Interviewer: The target is the CMP/dCMP-type deaminase domain-containing protein from Rhynchophorus ferrugineus.

Target sequence: MDSQGCSNHRRLCYLEGTNYFMGLACLTALRTFDRNNQVGVCVIDAGQKIVSLGYQNDSHAEINALNSLNSQSVSELYTMFVTKFPCSQCAYVIGTFGIKKLVYPHDKRKKIRTTNAFRILQEFGIDVEPYISNAGEIVLSLGPNN

Starting minibinder sequence: SPFPYRVRAYARGYEVIVRVKDPLHRAGVAVFLLAALQDPELSVEEVVELLRELMREEGIEIEVELRPLPQ

This is the structural model for those sequences.
């Protein structure tokens, strides 16, 4: 991994973790057959290991992702990346499952803080964080030796 | 600018620039390019065409520029 102080041993094909996990959720959403309701989810543990991916089908992406997790691992500190702010029903399931952090795409036109879903997430003590890119450009250096 | 978010990838003698309208799609494009540009069975031109086709099918507007790098 990254060594102490800006080492030159960083991997050439590195993508910052938050962008990586949200990007996985975004690509996972493309598996949804109904183009009008594409939603994707990526869940990671405290070690930033991907533990689940889910996409919208007959069930919501959040539900599909959580159903594939081992619920017996209640001590895990899970973060969910989702491509659309959850509805109230999914917010309740997310909270009862024990997700600790939710990352969702920021949209200035949507007042998510006034939604019932947001209130539910807050009542469960979930850290609700908008995905806001702090740069206009992501650079991938895959190198001539690739 | 109508496409304020960009992914710039350097791979196999090319510079690929993809511009998008929102950061969610930028993240998705970044992961796609990270994987696809490392696939030895696909030329860089083929990767760009696959991306264009995927985005067109999904109704996602992008701009793509492919530039050969100096040797």
């Amino acid at each position: 991994m990254d060594s102490q102080g800006c080492s030159n041993h960083r991997r050439l094909c590195y993508l910052e973790g938050t962008n990586y996990f949200m990007g996985l959720a975004c690509l996972t959403a493309l598996r949804t057959f109904d183009r009008n309701n594409q939603v994707g989810v990526c869940v990671i543990d405290a070690g930033q290991k991907i533990v689940s991916l889910g996409y919208q089908n007959d069930s919501h992406a959040e539900i599909n992702a959580l159903n594939s997790l081992n619920s017996q691992s209640v001590s895990e500190l899970y973060t969910m990346f989702v491509t659309k702010f959850p509805c109230s029903q999914c917010a309740y399931v997310i909270g009862t499952f024990g997700i600790k952090k939710l990352v969702y795409p920021h949209d200035k036109r949507k007042k998510i803080r006034t939604t019932n879903a947001f209130r539910i997430l807050q009542e469960f003590g979930i850290d609700v964080e908008p995905y806001i890119s702090n740069a206009g450009e992501i650079v991938l250096s895959l190198g001539p030796n690739n | 600018s109508p496409f304020p978010y960009r992914v710039r990838a350097y791979a196999r003698g090319y510079e690929v620039i993809v511009r998008v309208k929102d950061p969610l799609h930028r993240a998705g494009v970044a992961v796609f390019l990270l994987a696809a540009l490392q696939d030895p069975e696909l030329s860089v031109e083929e990767v760009v065409e696959l991306l264009r086709e995927l985005m067109r099918e999904e109704g996602i507007e992008i701009e793509v520029e492919l530039r050969p790098l100096p040797q």

Designer: All structures and binding effects here are computed rather than measured, so they may be mistaken.

Interviewer: The first trial mutates the binder with Y5→L in its first strand and A30→R in its first helix. What happens?

Designer: The pair is predicted to be very harmful, so the starting design remains the baseline. Position 5 only grazes the target either way. A30 sits against target L15 and I138, while arginine loses L15, reaches Y20 and L140, and forms a salt bridge with E16. A long, charged side chain may suit this greasy patch poorly, though the mutations aren't separated.

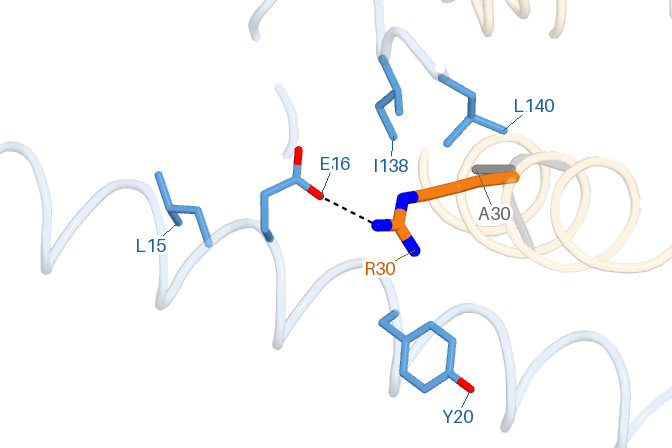
A30→R beside target L15, E16, Y20, I138 and L140, with the old side chain gray, the new one orange and target residues blue. In every panel, a dashed line is a polar contact in that particular model; the discussion ignores those that don't recur across predictions.

Interviewer: What about R26→M and L34→E, both in the first helix?

Designer: They score above the starting design and become the baseline. Methionine gives up arginine's hydrogen bonds to target S133 and G136 but lies along G136, E137 and I138. Glutamate trades leucine's contact with target Y20 for Y14 and L15, and hydrogen-bonds to the L15 backbone. That polar anchor could explain the gain, as could methionine's nonpolar fit.

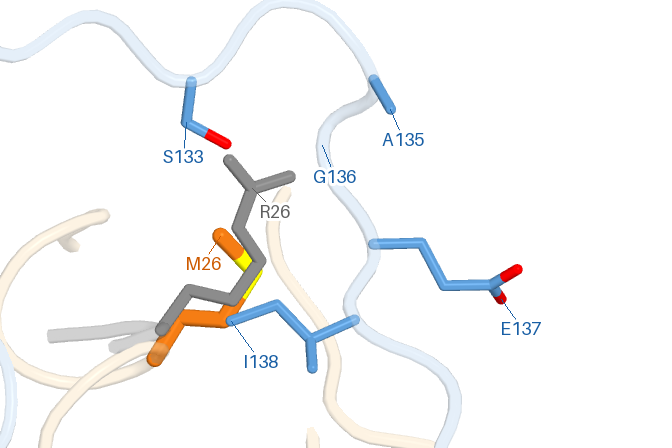
R26→M with target S133, G136, E137 and I138.

Interviewer: Next come A9→Q in the first strand and L37→F in the first helix.

Designer: This trial scores below the baseline. Position 9 still meets target L140 and position 37 still meets L142, while binder E34 loses target Y14. The larger side chains find no new partners and may simply crowd the site.

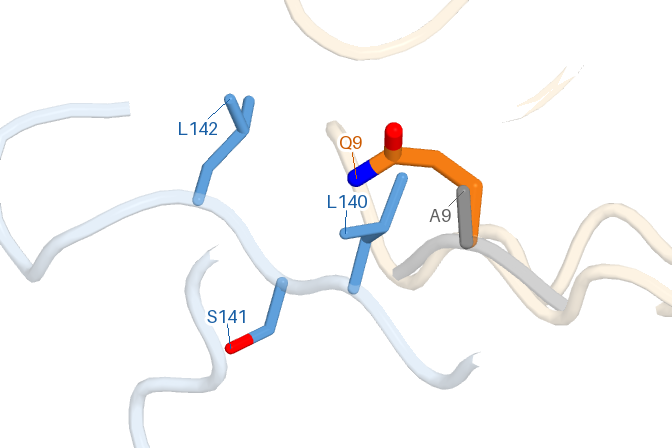
A9→Q near target L140, S141 and L142.

Interviewer: And Y10→P in that strand, with L37→V?

Designer: That combination is predicted to be strongly harmful. Binder Y10 makes backbone hydrogen bonds with target L140 and L142, pairing the two proteins' strands. Proline, which has no backbone NH, keeps neither bond, a likely cause of the drop. Valine also leaves target L142 for C13.

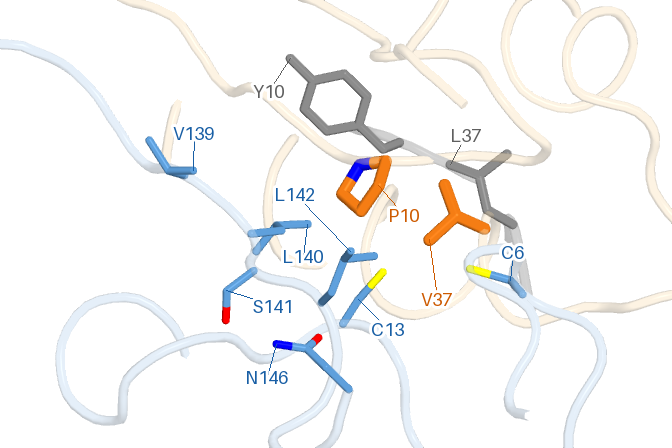
Y10→P and L37→V with target C13, V139, L140, S141 and L142.

Interviewer: How do A27→M in the first helix and L54→W in the second fare?

Designer: Far below the baseline. A27 only brushes the target, whereas methionine presses against its N19, G23 and I138. Tryptophan keeps target L30 and adds L27. However, binder L24 loses target M22 and T83, so the added bulk may shift how the helix sits.

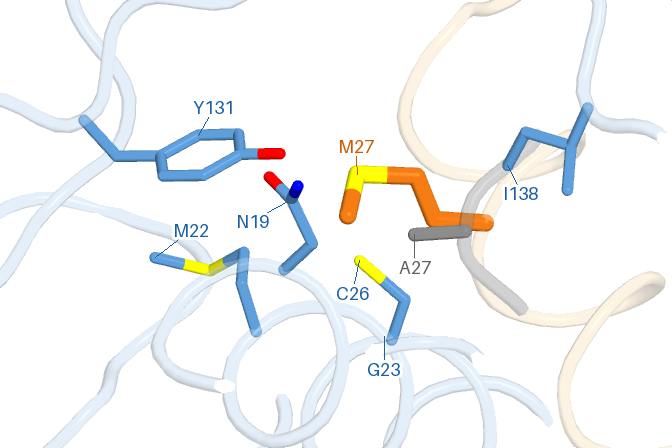
A27→M among target N19, M22, G23, Y131 and I138.

Interviewer: Suppose the first helix takes A30→L and L33→I.

Designer: The prediction is that they are very harmful. Both new side chains reach target L140, and position 30 keeps L15 and I138. But binder V31 loses target L15, and E34 loses both Y14 and its hydrogen bond to L15. With arginine's result, this suggests little spare room at position 30.

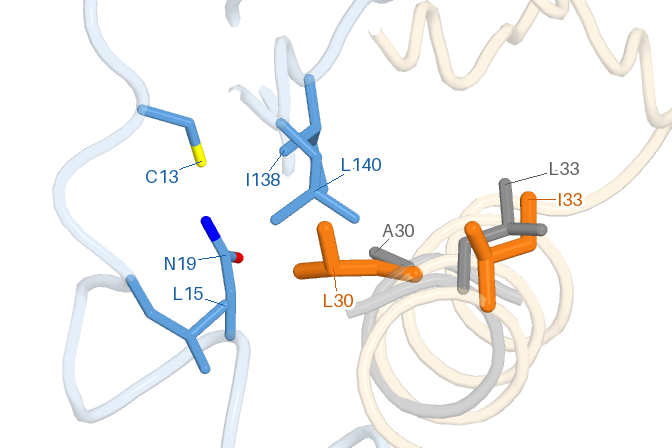
A30→L and L33→I near target L15, I138 and L140.

Interviewer: What does A27→N do alongside E34→L?

Designer: The design scores well below the baseline. Asparagine adds hydrogen bonds to target Y131 and the N19 backbone. Leucine returns to target Y20, giving up glutamate's hold on Y14 and L15. The new bonds may not repay the cost of burying a polar group, or the lost anchor may matter more.

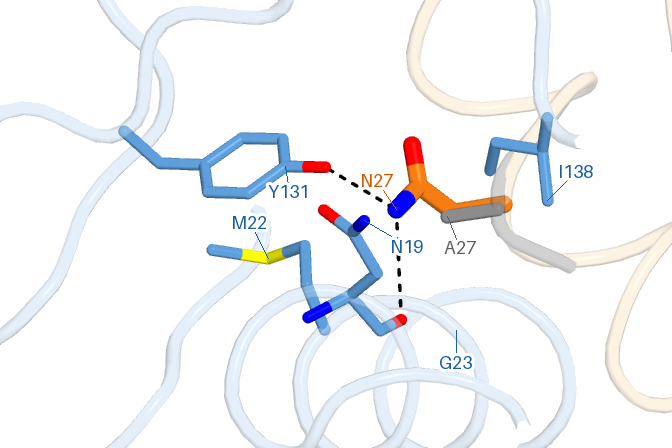
A27→N with target N19, G23, Y131 and I138.

Interviewer: Then A27→I, with E58→H in the second helix?

Designer: These are predicted to be highly harmful. Isoleucine fits against target G23 and Y131, closer than alanine does. Histidine stays on target L30 and hydrogen-bonds to its backbone, but drops glutamate's salt bridge to R35 and hydrogen bond to Q38. The contacts don't settle which mutation is responsible.

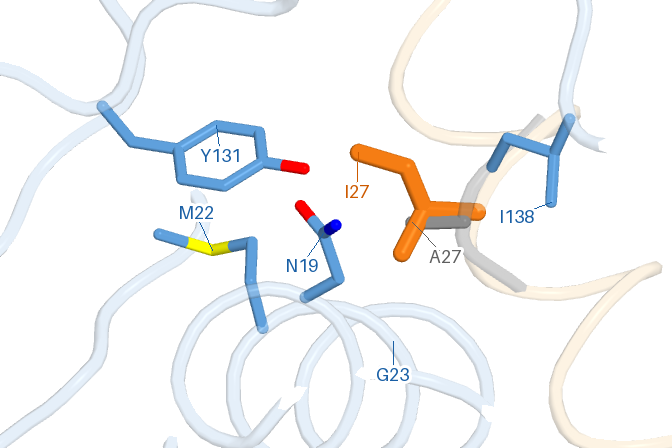
A27→I beside target G23, Y131 and I138.

Interviewer: Where do P4→R, in a loop, and E34→Y land?

Designer: Below the baseline. Position 4 just skims target G136 before and after. Tyrosine spreads over target Y14, L15, Y20 and L142, but lacks the hydrogen bond to L15, and binder V31 loses L15 too. Broader contact apparently doesn't compensate.

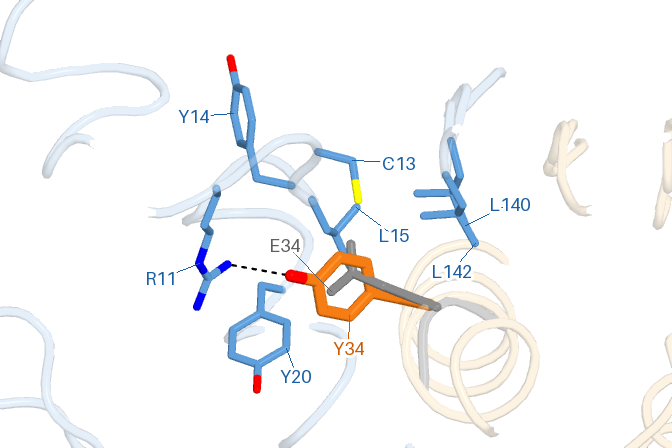
E34→Y with target Y14, L15, Y20 and L142.

Interviewer: Now A35→E in the first helix, with E58→A.

Designer: This pair is predicted to be helpful and becomes the baseline, keeping M26 and E34. Position 35 has no steady target contact either way. Alanine surrenders glutamate's links to target R35 and Q38 and scarcely reaches L30. Elsewhere, binder P23, L24 and F32 gain target S133, C26 and L27, respectively. The first helix may settle better, but the mutated residues' own contacts don't explain the gain.

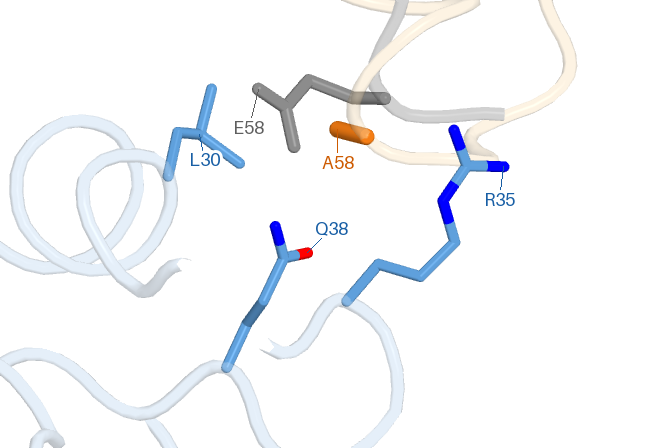
E58→A near target L30, R35 and Q38.

Interviewer: What of L33→V, with R56→S in the second helix?

Designer: They are predicted to be harmless, with no real gain, so the baseline stays. Position 33 remains at the fringe, near target L142. Serine's backbone hydrogen-bonds to target R35, which arginine only brushed. Neither original side chain seems to contribute much.

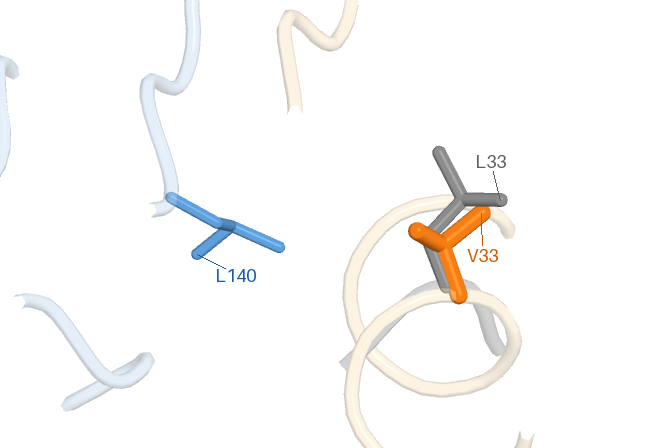
L33→V beside target L140.

Interviewer: A27→I and E34→L have each appeared with other partners. What about together?

Designer: They score level with the baseline, which is retained. Isoleucine again meets target G23 and Y131, and leucine swaps the L15 hydrogen bond for contact with Y20. Binder E35 now hydrogen-bonds to target Y20, and binder M55 reaches target L30, perhaps offsetting the losses. Both partners and baseline differ from before, so these mutations' effects appear to depend on context.

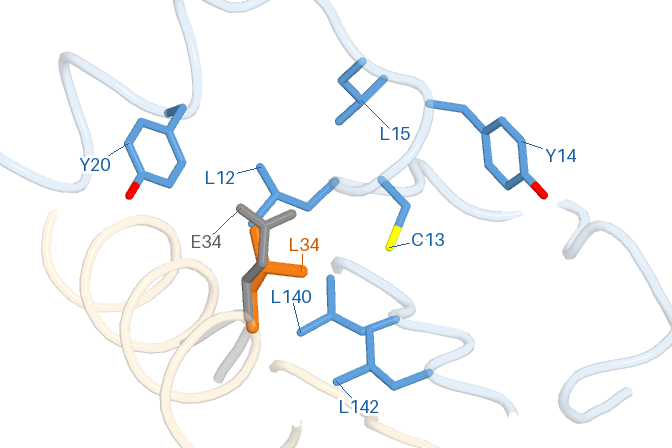
E34→L with target Y14, L15, Y20 and L142.

Interviewer: And G28→L with E34→G, in the first helix?

Designer: Harmful, according to the prediction. Leucine builds contacts with target C26, L27 and L30, but glycine loses Y14 and L15, and binder V31 and F32 lose target L15 and L27. Glycine also tends to destabilize helices, which could contribute.

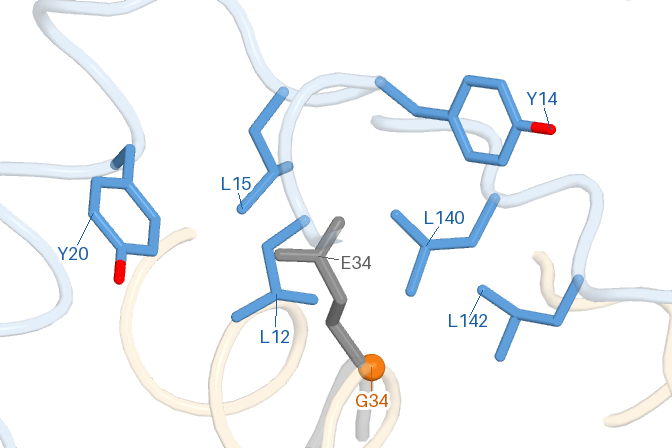
E34→G near target Y14, L15, L140 and L142.

Interviewer: How about E57→D in the second helix and Q71→A at the C-terminus?

Designer: The score is essentially unchanged, and neither is carried forward. Position 57 hydrogen-bonds to target R35 through its backbone, which aspartate does equally. Position 71 has no lasting target contact in either form.

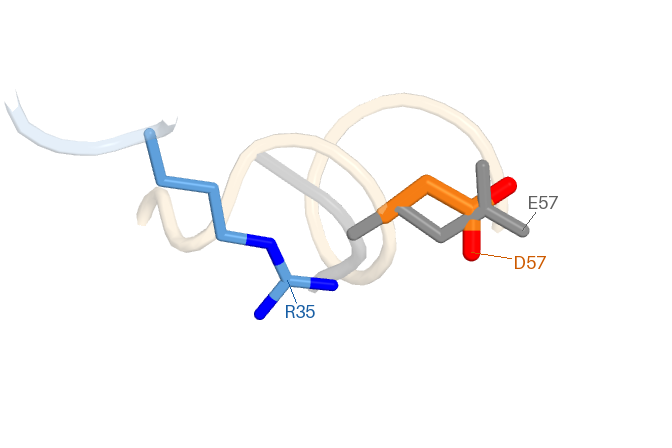
E57→D beside target R35.

Interviewer: Take A27→H, with I60→M in a loop.

Designer: That scores below the baseline. Histidine contacts target N19, Y131 and I138 and hydrogen-bonds to Y131 and S133, while methionine closes in on target L30. Meanwhile binder P23 loses target S133, and L24 loses M22 and T83. Those losses also occur in the harmless A27→I, E34→L trial, so they alone don't explain the drop.

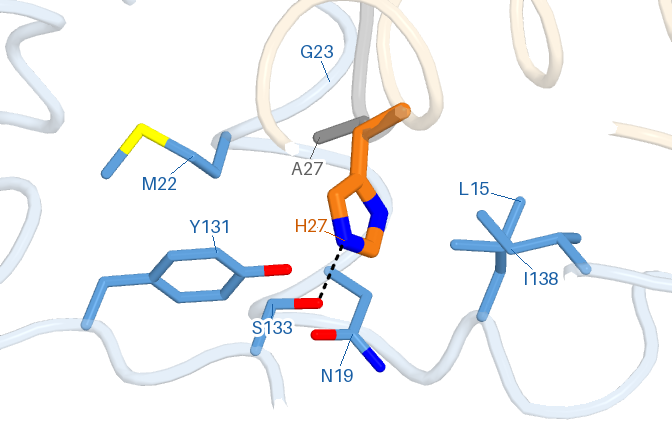
A27→H among target N19, Y131, S133 and I138.

Interviewer: What happens with A27→K and V31→Y in the first helix?

Designer: They are predicted to be severely harmful. Lysine lies against target Y131 and I138 and hydrogen-bonds to S133. Tyrosine keeps valine's contacts with target Y20, G23 and L27 but exchanges L15 for L24, and binder E34 loses target Y14. A partly buried charge or an oversized ring could be the cause.

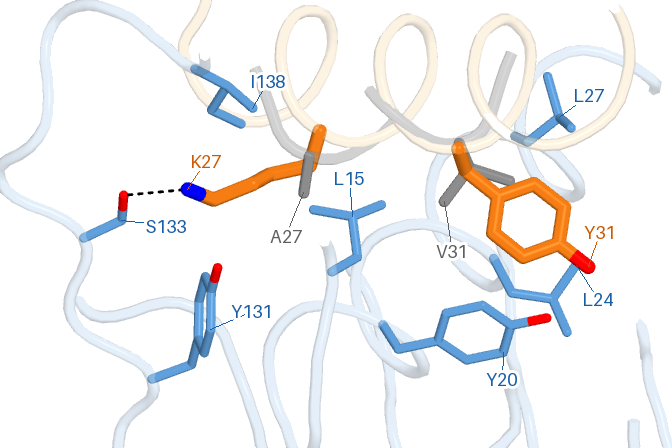
V31→Y and A27→K with target L15, Y20, L24, L27, Y131, S133 and I138.

Interviewer: Which design comes out best overall?

Designer: The one carrying R26→M, L34→E, A35→E and E58→A. It scores far above the start, and its interface is predicted with confidence.

Final sequence: SPFPYRVRAYARGYEVIVRVKDPLHMAGVAVFLEEALQDPELSVEEVVELLRELMREAGIEIEVELRPLPQ

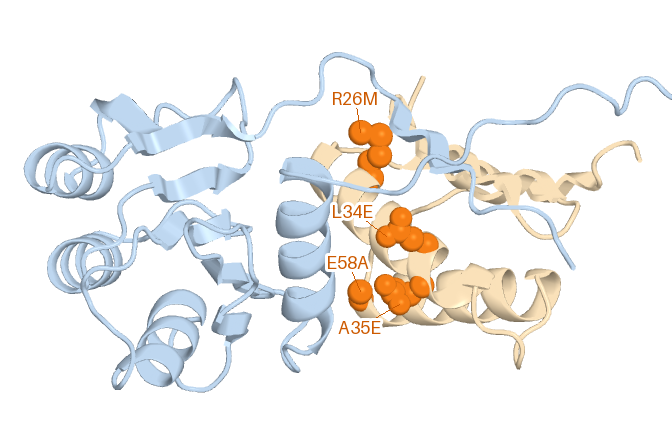
The whole final complex, with the target pale blue, the binder pale orange and side chains that differ from the start as orange spheres.

Interviewer: So what does this target want from a binder?

Designer: The predictions favor a strand whose backbone, at binder R6, R8 and Y10, pairs with target G136 through L142, with the arginines forming salt bridges to target E137. Avoid proline there.

Alongside it, they favor a mostly nonpolar helix face: binder L24 on target M22, C26 and T83, M26 on I138, compact A30 and V31 around L15, F32 on L27, and L37 on L142. Binder E34 adds a hydrogen bond to the target L15 backbone, though leucine there is tolerated in one setting. In the second helix, binder L54 covers target L30 and the backbone at 57 holds target R35, while the salt bridge from 58 appears dispensable.

Small residues look safest at binder positions 9, 27 and 30. Nothing larger than alanine at 27 improves a design, even with extra hydrogen bonds. Because mutations come in pairs, these preferences remain inferences, but the predictions favor a snug helix over added bulk.